Notes on a minibinder for the sigma-70 factor

The target is the DNA-directed RNA polymerase sigma-70 factor from Actinomycetes, which may be shown here as a single domain.

Target sequence: MGDEDLLATLARERGRALFGYAYLLSGDRHAAEDLVQEALVRTFSRRRAGFTPDDAEAYVRRAILTVFLDGARRRARWARVRHLVGASDEPARDPGPVVGATLDVRAALATLAPQERAAAVLRWCEDLTVPEVAARMGLADGTVKRYLSTAGHKLEALLGPLPDGTDETAPLTGGRTRP

Starting binder sequence: SKKRALILLVYFEALAEQGQLKSRGNVNVIRFIVEAFLGGEVARELISRLERAFDEGDFESLHRVVKEIKERVKAA

Co-folded model of the target and the binder:
Amino acid sequence: MGDEDLLATLARERGRALFGYAYLLSGDRHAAEDLVQEALVRTFSRRRAGFTPDDAEAYVRRAILTVFLDGARRRARWARVRHLVGASDEPARDPGPVVGATLDVRAALATLAPQERAAAVLRWCEDLTVPEVAARMGLADGTVKRYLSTAGHKLEALLGPLPDGTDETAPLTGGRTRP
Amino acid sequence: SKKRALILLVYFEALAEQGQLKSRGNVNVIRFIVEAFLGGEVARELISRLERAFDEGDFESLHRVVKEIKERVKAA
């Protein structure tokens, strides 16, 4: 299958899922569109033999994550520089009041710092193990565990108690009496 | 670059085919590609058709115009 045909197939069959993943990471529809577009450009700009739709999706998802995290680091650096030179041009938008514990996961994720949000999305939405999250983010396992612990506390405050599948992170309040 | 533009046009054509090219931002990217790679009256006509098809929600026309844009950029 040629690269043009593979890209078209991926877009038709998985475009919504790729956008949804980027939207969970970025919290913003336009940012999610930009993430997907840049990820597709990065993935399909290189020659690859034997590339299947499943392989292509995995590469695109990894590229989405990489572009997201790179962008977050650049924005953090620019925010420090802007502060030193005198003006923030717009305040960060709060997600607004979060009501209800179960229906607004995207808004709750948007309250997390970018690294915390990426770890949380990979661990709890994509079902990756802590070592797999660490490999994808280029971090040590311990760093991922700290991010997940912080994310878990923030999400619990907004959504109510999280599922007990998080034993790989720092202990949460309300521990279980047995496995 | 032309390679980057063609990758995006394949993606947008697929979205249009599925009735999923619904974002003004995505249409603006297509317009920028047309302006960068095509010129003169051809560019103006394609942009006019693109904008009209999008504004009217005419996904069949939108698909056809994005496909034509892709083919002309390939040839440029």
């Amino acid at each position: 299958m040629g690269d043009e045909d593979l890209l078209a197939t991926l877009a038709r069959e998985r475009g919504r899922a790729l956008f949804g993943y980027a939207y969970l990471l970025s919290g913003d529809r336009h940012a999610a569109e930009d993430l997907v577009q840049e990820a597709l450009v990065r993935t399909f700009s290189r020659r690859r033999a034997g590339f299947t739709p499943d392989d292509a999706e995995a590469y695109v998802r990894r590229a989405i994550l990489t572009v997201f995290l790179d962008g977050a680091r650049r924005r953090a650096r620019w925010a420090r520089v802007r502060h030193l030179v005198g003006a923030s041009d717009e305040p960060a938008r709060d997600p607004g009041p979060v009501v209800g514990a179960t229906l607004d996961v995207r808004a709750a994720l948007a309250t997390l710092a970018p690294q915390e949000r990426a770890a949380a999305v990979l661990r709890w939405c994509e079902d990756l193990t802590v070592p797999e999250v660490a490999a994808r983010m280029g971090l040590a396992d311990g760093t991922v565990k700290r991010y997940l612990s912080t994310a878990g506390h923030k999400l619990e405050a907004l959504l109510g108690p999280l599922p007990d599948g998080t034993d790989e992170t720092a202990p949460l309040t309300g521990g279980r009496t047995r496995p | 670059s032309k390679k980057r533009a063609l990758i995006l046009l394949v993606y947008f054509e697929a979205l249009a085919e599925q009735g999923q090219l619904k974002s003004r931002g995505n249409v603006n990217v297509i317009r920028f590609i047309v302006e960068a790679f095509l010129g003169g009256e051809v560019a103006r006509e394609l942009i006019s058709r693109l904008e009209r098809a999008f504004d009217e929600g005419d996904f069949e026309s939108l698909h056809r115009v994005v496909k034509e844009i892709k083919e002309r950029v390939k040839a440029a």

Every structure and every binding outcome described here is a computed prediction, and none has been measured in the laboratory.

The first design takes the starting binder as the reference and makes one substitution, leucine in place of Ile7. Ile7 sits on the binder's helix 1, against a greasy patch of the target formed by Leu7, Leu40, Val41 and Phe44, with Ser45 at its edge. The substitution is computed to be unfavorable, so isoleucine stays. The binder's new leucine keeps only the target's Leu7 and Phe44, and elsewhere the binder's Lys70 loses its salt bridge with the target's Glu4. Leucine is just as greasy and as large as isoleucine, so the likely problem is its different branching, which seems to fill this patch less well.

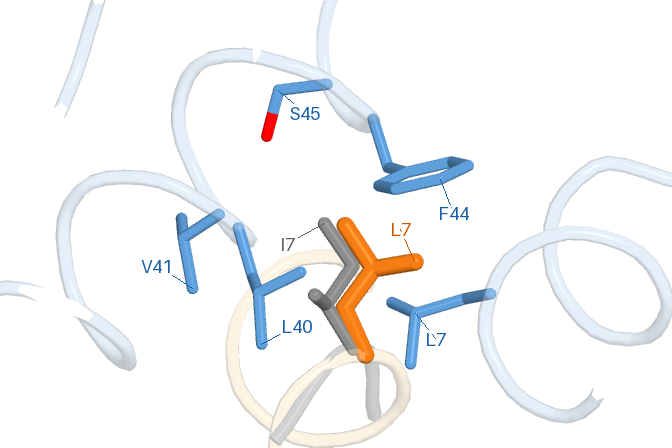
Close-up of leucine in place of the binder's Ile7, with the old side chain in gray, the new one in orange, and the target's Leu7, Leu40, Val41, Phe44 and Ser45 in blue. These views use one predicted model apiece and draw its polar contacts as dashes; the text follows the consensus of the predictions, so the two can differ.

The next design places histidine in place of Asn26, on the binder's helix 2. In the reference, Asn26 hydrogen-bonds to the target's Gln37. Predicted affinity rises, and histidine is carried forward into the new reference. The modelled histidine gives up that hydrogen bond and lies against the target's Glu33 instead. A larger ring that can carry some positive charge plausibly suits an acidic neighbor.

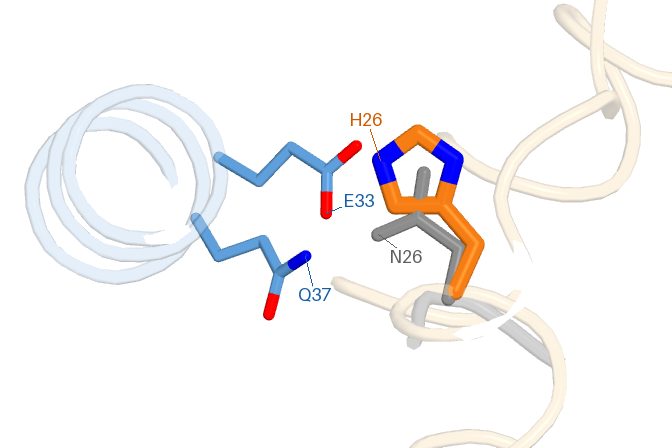
Close-up of histidine in place of the binder's Asn26, with the target's Glu33 and Gln37.

On helix 4, Lys70 of the binder forms a salt bridge with the target's Glu4. This design tries arginine in place of Lys70, keeping the positive charge. Predicted affinity falls, and lysine remains in the reference. The arginine comes only marginally near Glu4, and the salt bridge is gone. The charge is the same, so the likely cause is the bulkier, differently shaped end of arginine.

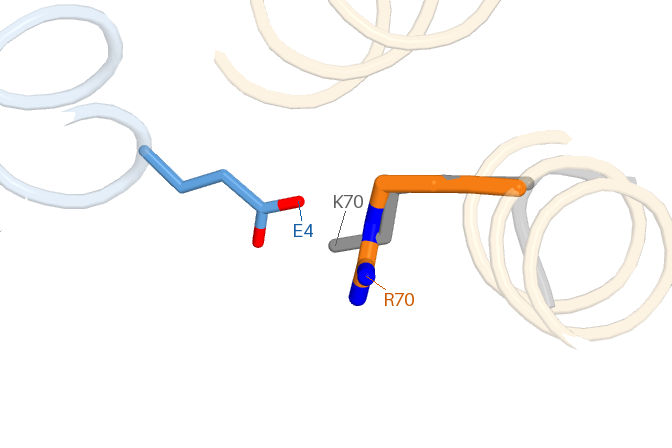
Close-up of arginine in place of the binder's Lys70, with the target's Glu4.

The following design puts isoleucine in place of Val66, also on helix 4. Val66 has no steady contact with the target. The substitution leaves predicted affinity essentially unchanged, and the reference keeps valine. Isoleucine touches nothing on the target either, although the binder's Glu13 now lies close to the target's Glu4, a pairing of like charges. One extra carbon away from the interface would be expected to matter little.

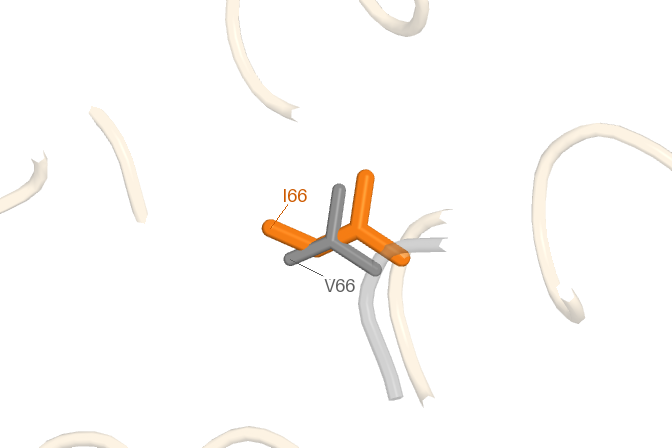
Close-up of isoleucine in place of the binder's Val66, where no target residue is close enough to be drawn.

Attention moves to the start of helix 1, with valine in place of Lys3. The lysine side chain hydrogen-bonds to the backbone of the target's Ser45 and also rests against that residue. The substitution is computed to be strongly unfavorable, and Lys3 is retained. The model does not settle on a dependable arrangement for this variant, so its new contacts cannot be read. Valine is short and has no polar group in its side chain, so it cannot replace the lysine's hydrogen bond, which is a likely part of the loss.

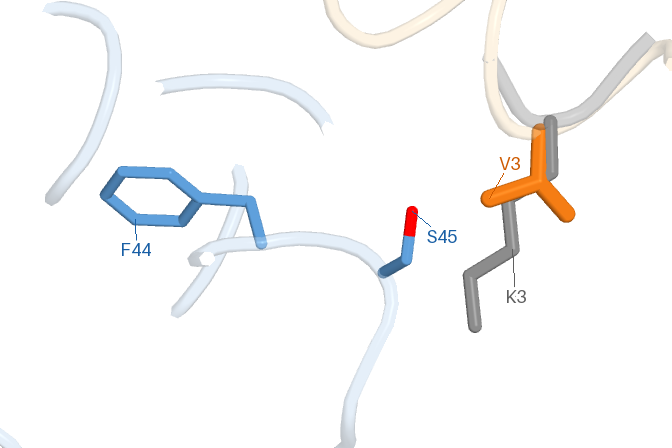
Close-up of valine in place of the binder's Lys3, with the target's Phe44 and Ser45.

Leucine in place of Ile7 now comes up again, this time in the reference that carries His26. Ile7 still lies against the target's Leu7, Leu40, Val41, Phe44 and Ser45. Predicted affinity falls by a large margin, and isoleucine stays. The direction matches the earlier test, but the drop is larger, and here no trustworthy placement emerges from which to list contacts. The contacts therefore do not explain the difference in size; the shape of the side chain remains the simplest reason for the direction.

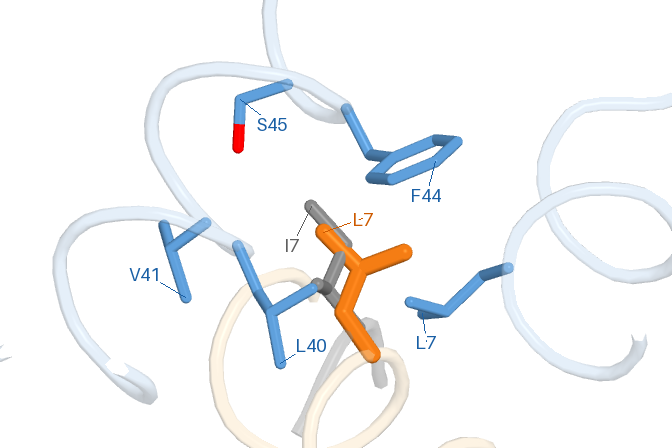
Close-up of leucine in place of the binder's Ile7 in the reference carrying His26, with the target's Leu7, Leu40, Val41, Phe44 and Ser45.

Three substitutions come together in the next design: leucine in place of Lys3, tryptophan in place of Ile7, and tryptophan in place of Gln20. Lys3 holds the backbone of the target's Ser45, Ile7 fills the greasy patch, and Gln20, in the loop after helix 1, only grazes the target's Arg16. The set is computed to be strongly unfavorable, and none of it is kept. The binding arrangement is too uncertain to give new contacts. Leucine cannot make lysine's hydrogen bond, and tryptophan is much bulkier than isoleucine; either could contribute, but the design does not separate them.

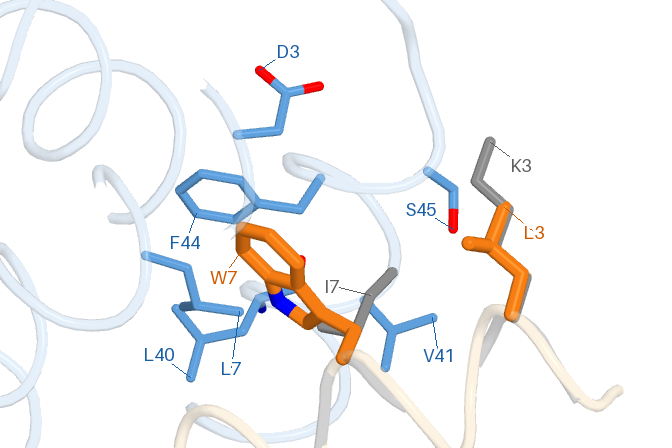
Close-up of tryptophan in place of Ile7 and leucine in place of Lys3, the variant laid onto the earlier design's pose, with the target's Asp3, Leu7, Leu40, Val41, Phe44 and Ser45.

Gly25 lies on helix 2 of the binder and has no steady contact with the target. The substitution is threonine in place of Gly25. Predicted affinity falls sharply, so glycine is kept. Yet the modelled threonine gains a hydrogen bond to the target's His30. The contacts alone do not explain the loss; perhaps this spot in the binder has little room for a side chain.

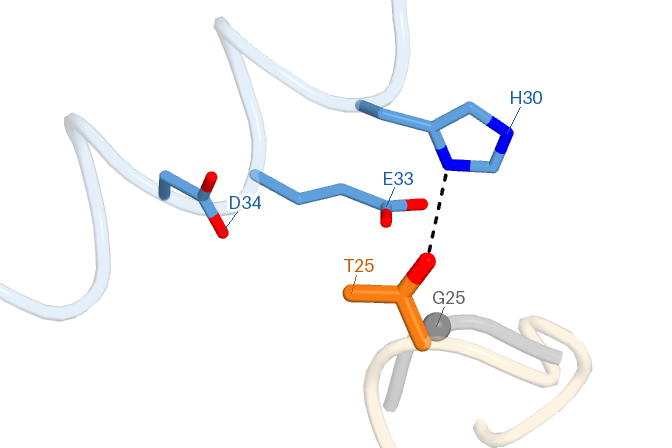
Close-up of threonine in place of the binder's Gly25, with the target's His30, Glu33 and Asp34.

The next design combines methionine in place of Arg4, glycine in place of Ser23, and methionine in place of Val29. Arg4, on helix 1, forms a salt bridge with the target's Glu38 and lies along Val41. Ser23, in the loop, hydrogen-bonds to the target's Glu33, while Val29, on helix 2, has only a slight touch on Gln37. Predicted affinity drops heavily, and the reference is unchanged. No reliable pose is available for the new side chains. Methionine carries no charge to pair with Glu38, and glycine has no side chain to bond with Glu33, so both losses are plausible contributors, though neither is isolated.

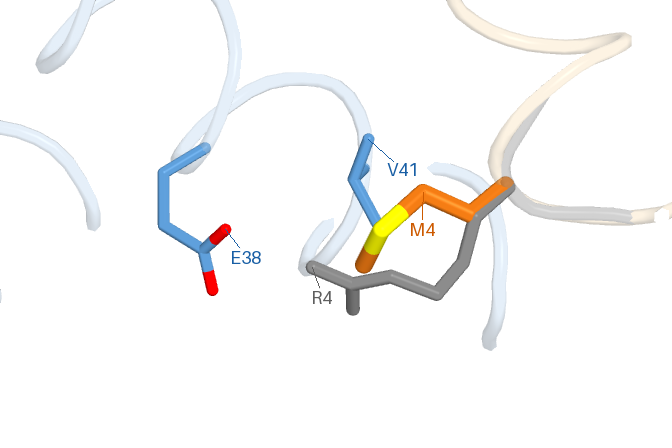
Close-up of methionine in place of the binder's Arg4, the variant laid onto the earlier design's pose, with the target's Glu38 and Val41.

Leucine in place of Phe12 tests another helix 1 position, where the aromatic ring lies against the target's Gln37. The substitution is computed to be unfavorable, and phenylalanine stays. Leucine has no steady contact with the target, even though the binder's Gln18 gains a hydrogen bond to the backbone of the target's Arg12. The smaller, non-aromatic side chain probably gives up the surface that the ring offers to Gln37.

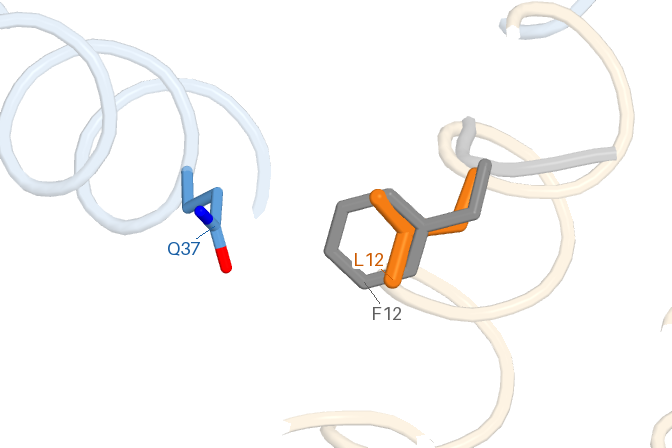
Close-up of leucine in place of the binder's Phe12, with the target's Gln37.

Another three-part design has alanine in place of Val10, alanine in place of Glu17, and glutamate in place of Gln20. Val10 lies against the target's Glu4, Leu7 and Ala8; Glu17 forms a salt bridge with Arg12; Gln20 makes only a light touch on Arg16. Predicted affinity falls, and all three original residues remain. Ala10 keeps only Glu4, and Ala17 touches nothing, while Glu20 gains a salt bridge with Arg16 and the binder's Ala14 now rests on Ala8. Around them, Ile7 loses the target's Leu7, Tyr11 loses Val36, and the binder's Glu13 comes near the like-charged Glu4. The new salt bridge apparently does not make up for what is lost, but the share of each substitution is unknown.

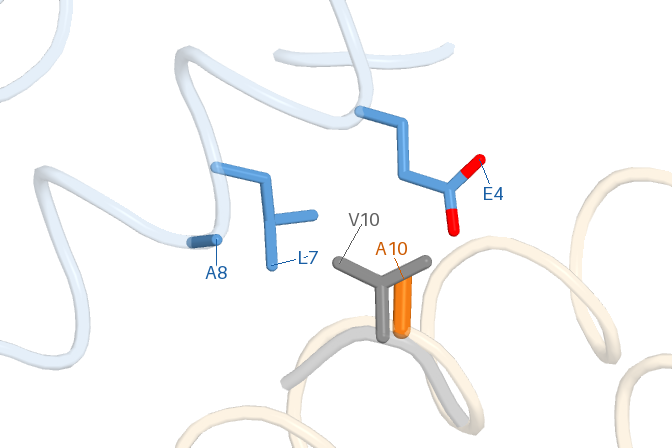
Close-up of alanine in place of the binder's Val10, with the target's Glu4, Leu7 and Ala8.

The next combination is glutamate in place of Lys3, threonine in place of Ile7, and arginine in place of His26. In the reference these residues meet Ser45, the greasy patch, and Glu33 of the target, in that order. Predicted affinity falls steeply, and nothing is carried forward. Once more the computed pose is too unsure for contacts to be assigned. Threonine is smaller and more polar than isoleucine, a poor match for a greasy patch, but the effect cannot be pinned on any one of the three.

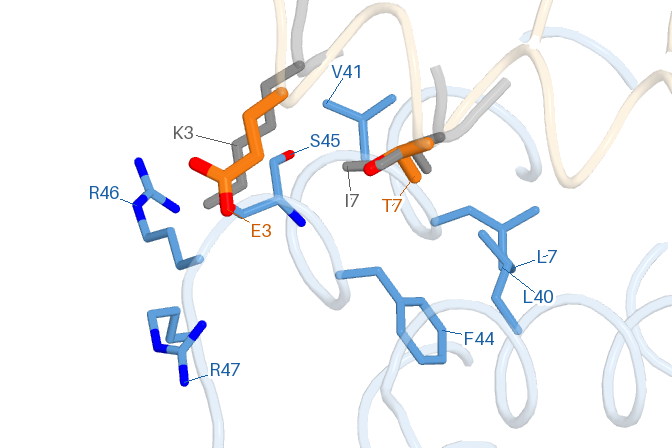
Close-up of threonine in place of Ile7 and glutamate in place of Lys3, with the target's Leu7, Leu40, Val41, Phe44, Ser45, Arg46 and Arg47.

This design joins valine in place of Ala14, phenylalanine in place of Leu21, and glutamate in place of Lys22. Ala14, on helix 1, only skims the target's Ala8, Ala11 and Arg12; Leu21 and Lys22, in the loop, have no steady contact. The trio is computed to be favorable, and all three substitutions enter the reference. Val14 now rests firmly on Ala8, Ala11 and Arg12, while Phe21 and Glu22 still touch nothing on the target. The binder's Gln18 exchanges its packing against Arg12 for a hydrogen bond to that residue's backbone. Valine's extra greasy surface is a reasonable explanation, but the trio was never split, so the credit stays shared.

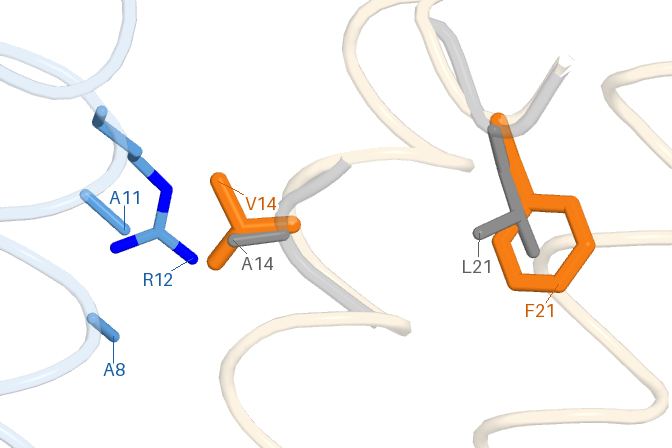
Close-up of valine in place of Ala14 and phenylalanine in place of Leu21, the old binder laid onto the new pose, with the target's Ala8, Ala11 and Arg12.

Glutamate in place of Lys3 is now tested alone. In this reference the lysine rests against the target's Ser45. Predicted affinity falls, and lysine stays. The glutamate makes only faint contact with Phe44 and Ser45. Being shorter and oppositely charged, it does not appear to reproduce what lysine does here.

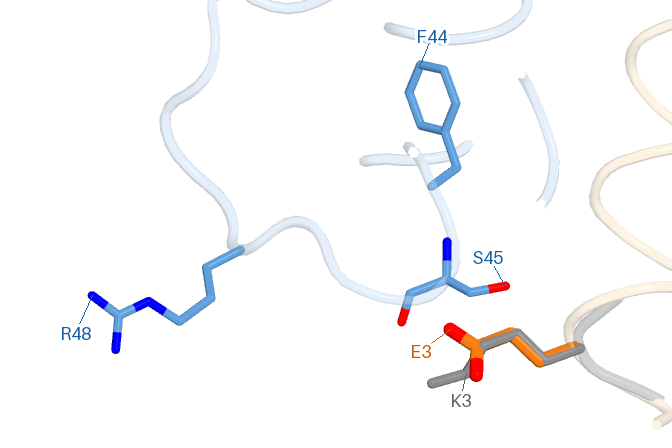
Close-up of glutamate in place of the binder's Lys3, with the target's Phe44, Ser45 and Arg48.

The next substitution is glutamine in place of Phe32, on helix 2, where the phenylalanine has no steady contact with the target. Predicted affinity rises, and glutamine joins the reference. Gln32 makes no steady contact either, so the interface does not explain the gain. A polar side chain may simply suit the binder itself better at this position.

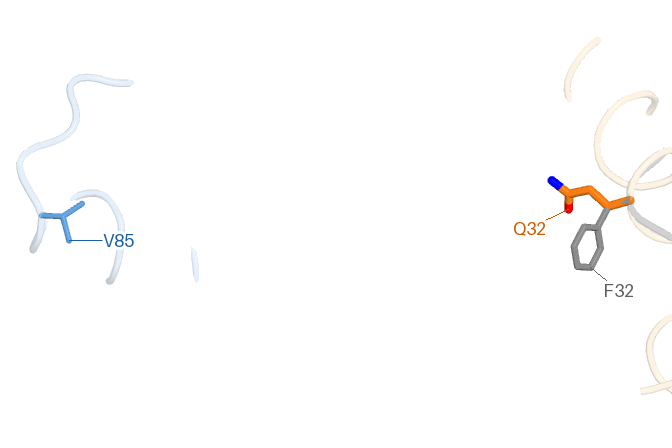
Close-up of glutamine in place of the binder's Phe32, with the target's Val85.

Glu17 now receives a substitution of its own, phenylalanine in place of Glu17. The glutamate forms a salt bridge with the target's Arg12. The change is computed to be unfavorable, and glutamate is kept. Phe17 finds no steady contact. An uncharged ring cannot form a salt bridge with arginine, which probably accounts for the loss.

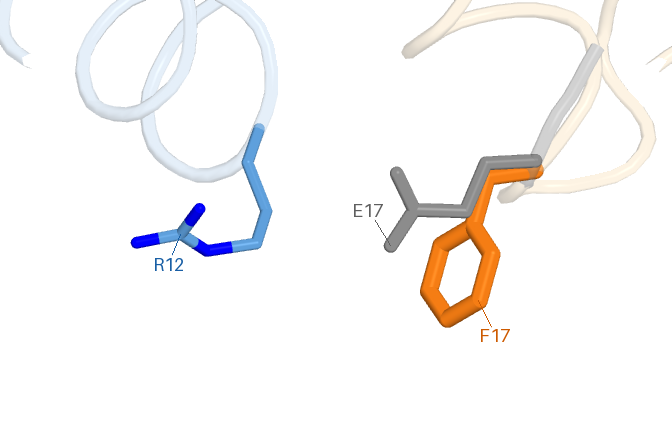
Close-up of phenylalanine in place of the binder's Glu17, with the target's Arg12.

Isoleucine in place of Val66 is examined again in the updated reference, where the valine still has no steady target contact. Predicted affinity barely moves, and valine stays. Isoleucine also remains clear of the target, while the binder's His26 gains a hydrogen bond to Gln37. As before, a small greasy addition away from the interface seems to make little difference.

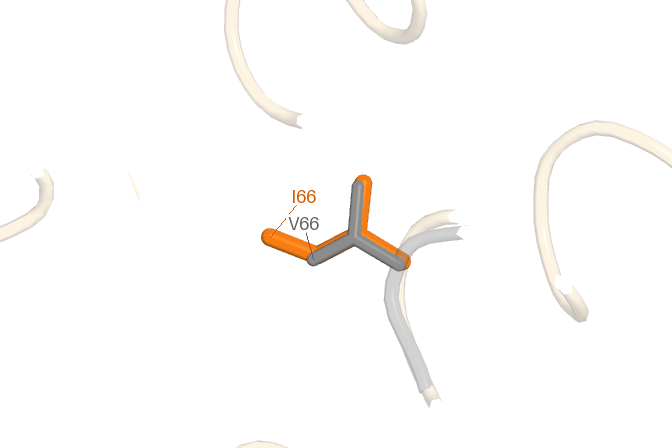
Close-up of isoleucine in place of the binder's Val66 in the updated reference, where no target residue is close enough to be drawn.

The next design has aspartate in place of Glu17, the residue paired with the target's Arg12. Predicted affinity is about level with the reference, which keeps glutamate. Aspartate forms the salt bridge with Arg12 too. The negative charge, rather than the exact length of the side chain, is probably what counts here.

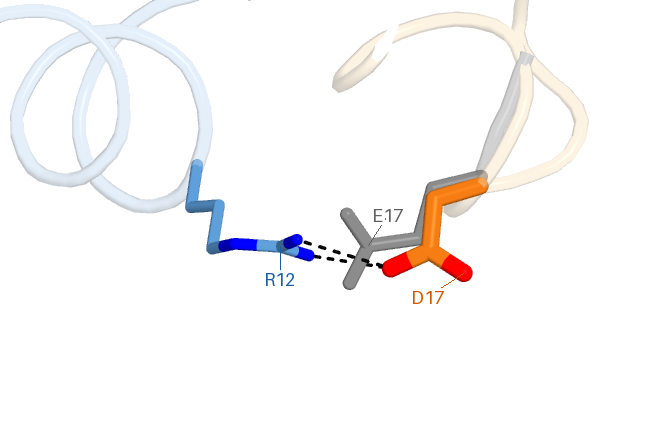
Close-up of aspartate in place of the binder's Glu17, with the target's Arg12.

The best design overall is therefore the reference that carries His26, Val14, Phe21, Glu22 and Gln32. Its predicted affinity is far above that of the starting binder.

Final binder sequence: SKKRALILLVYFEVLAEQGQFESRGHVNVIRQIVEAFLGGEVARELISRLERAFDEGDFESLHRVVKEIKERVKAA

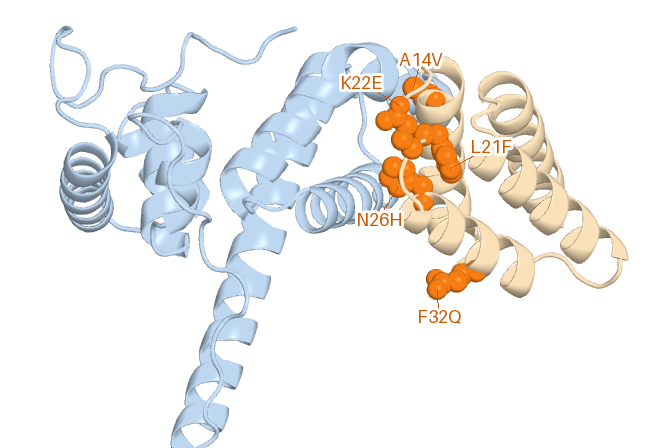
The whole final complex, with the target in pale blue, the binder in pale orange, and the side chains that differ from the starting binder as orange spheres.

Taken together, the predictions favor a binder whose helix 1 carries most of the interface. At its center, position 7 wants isoleucine against the target's Leu7, Leu40, Val41 and Phe44. Leucine loses there twice, and tryptophan and threonine appear only in losing combinations. Position 10 probably wants a mid-sized greasy residue such as valine, and position 14 seems to gain from one beside Ala8 and Ala11, though both were changed only alongside other residues. Position 12 favors an aromatic ring over Gln37.

Charged and polar side chains frame this greasy center. Position 3 favors lysine at Ser45; glutamate alone and valine alone both lose. Position 17 needs an acid for Arg12, and either length serves. Position 70 favors lysine for Glu4, since arginine keeps the charge but not the salt bridge. Arg4 facing Glu38 and Ser23 facing Glu33 look worth keeping, but they were changed only together. At position 26, histidine is preferred to asparagine near Glu33. Leu8, Tyr11 and Lys74 also touch the target in the final model, but they were never varied.

Positions away from the target still matter. Gly25 is best left alone, even though threonine there gains a hydrogen bond, and glutamine is preferred to phenylalanine at position 32 for reasons the contacts do not show. Position 66 accepts valine or isoleucine equally. What the predictions advise against is reshaping the side chain at position 7, removing the acid at position 17, replacing the lysines at positions 3 and 70, and assuming that one new polar contact will repay the loss of established ones.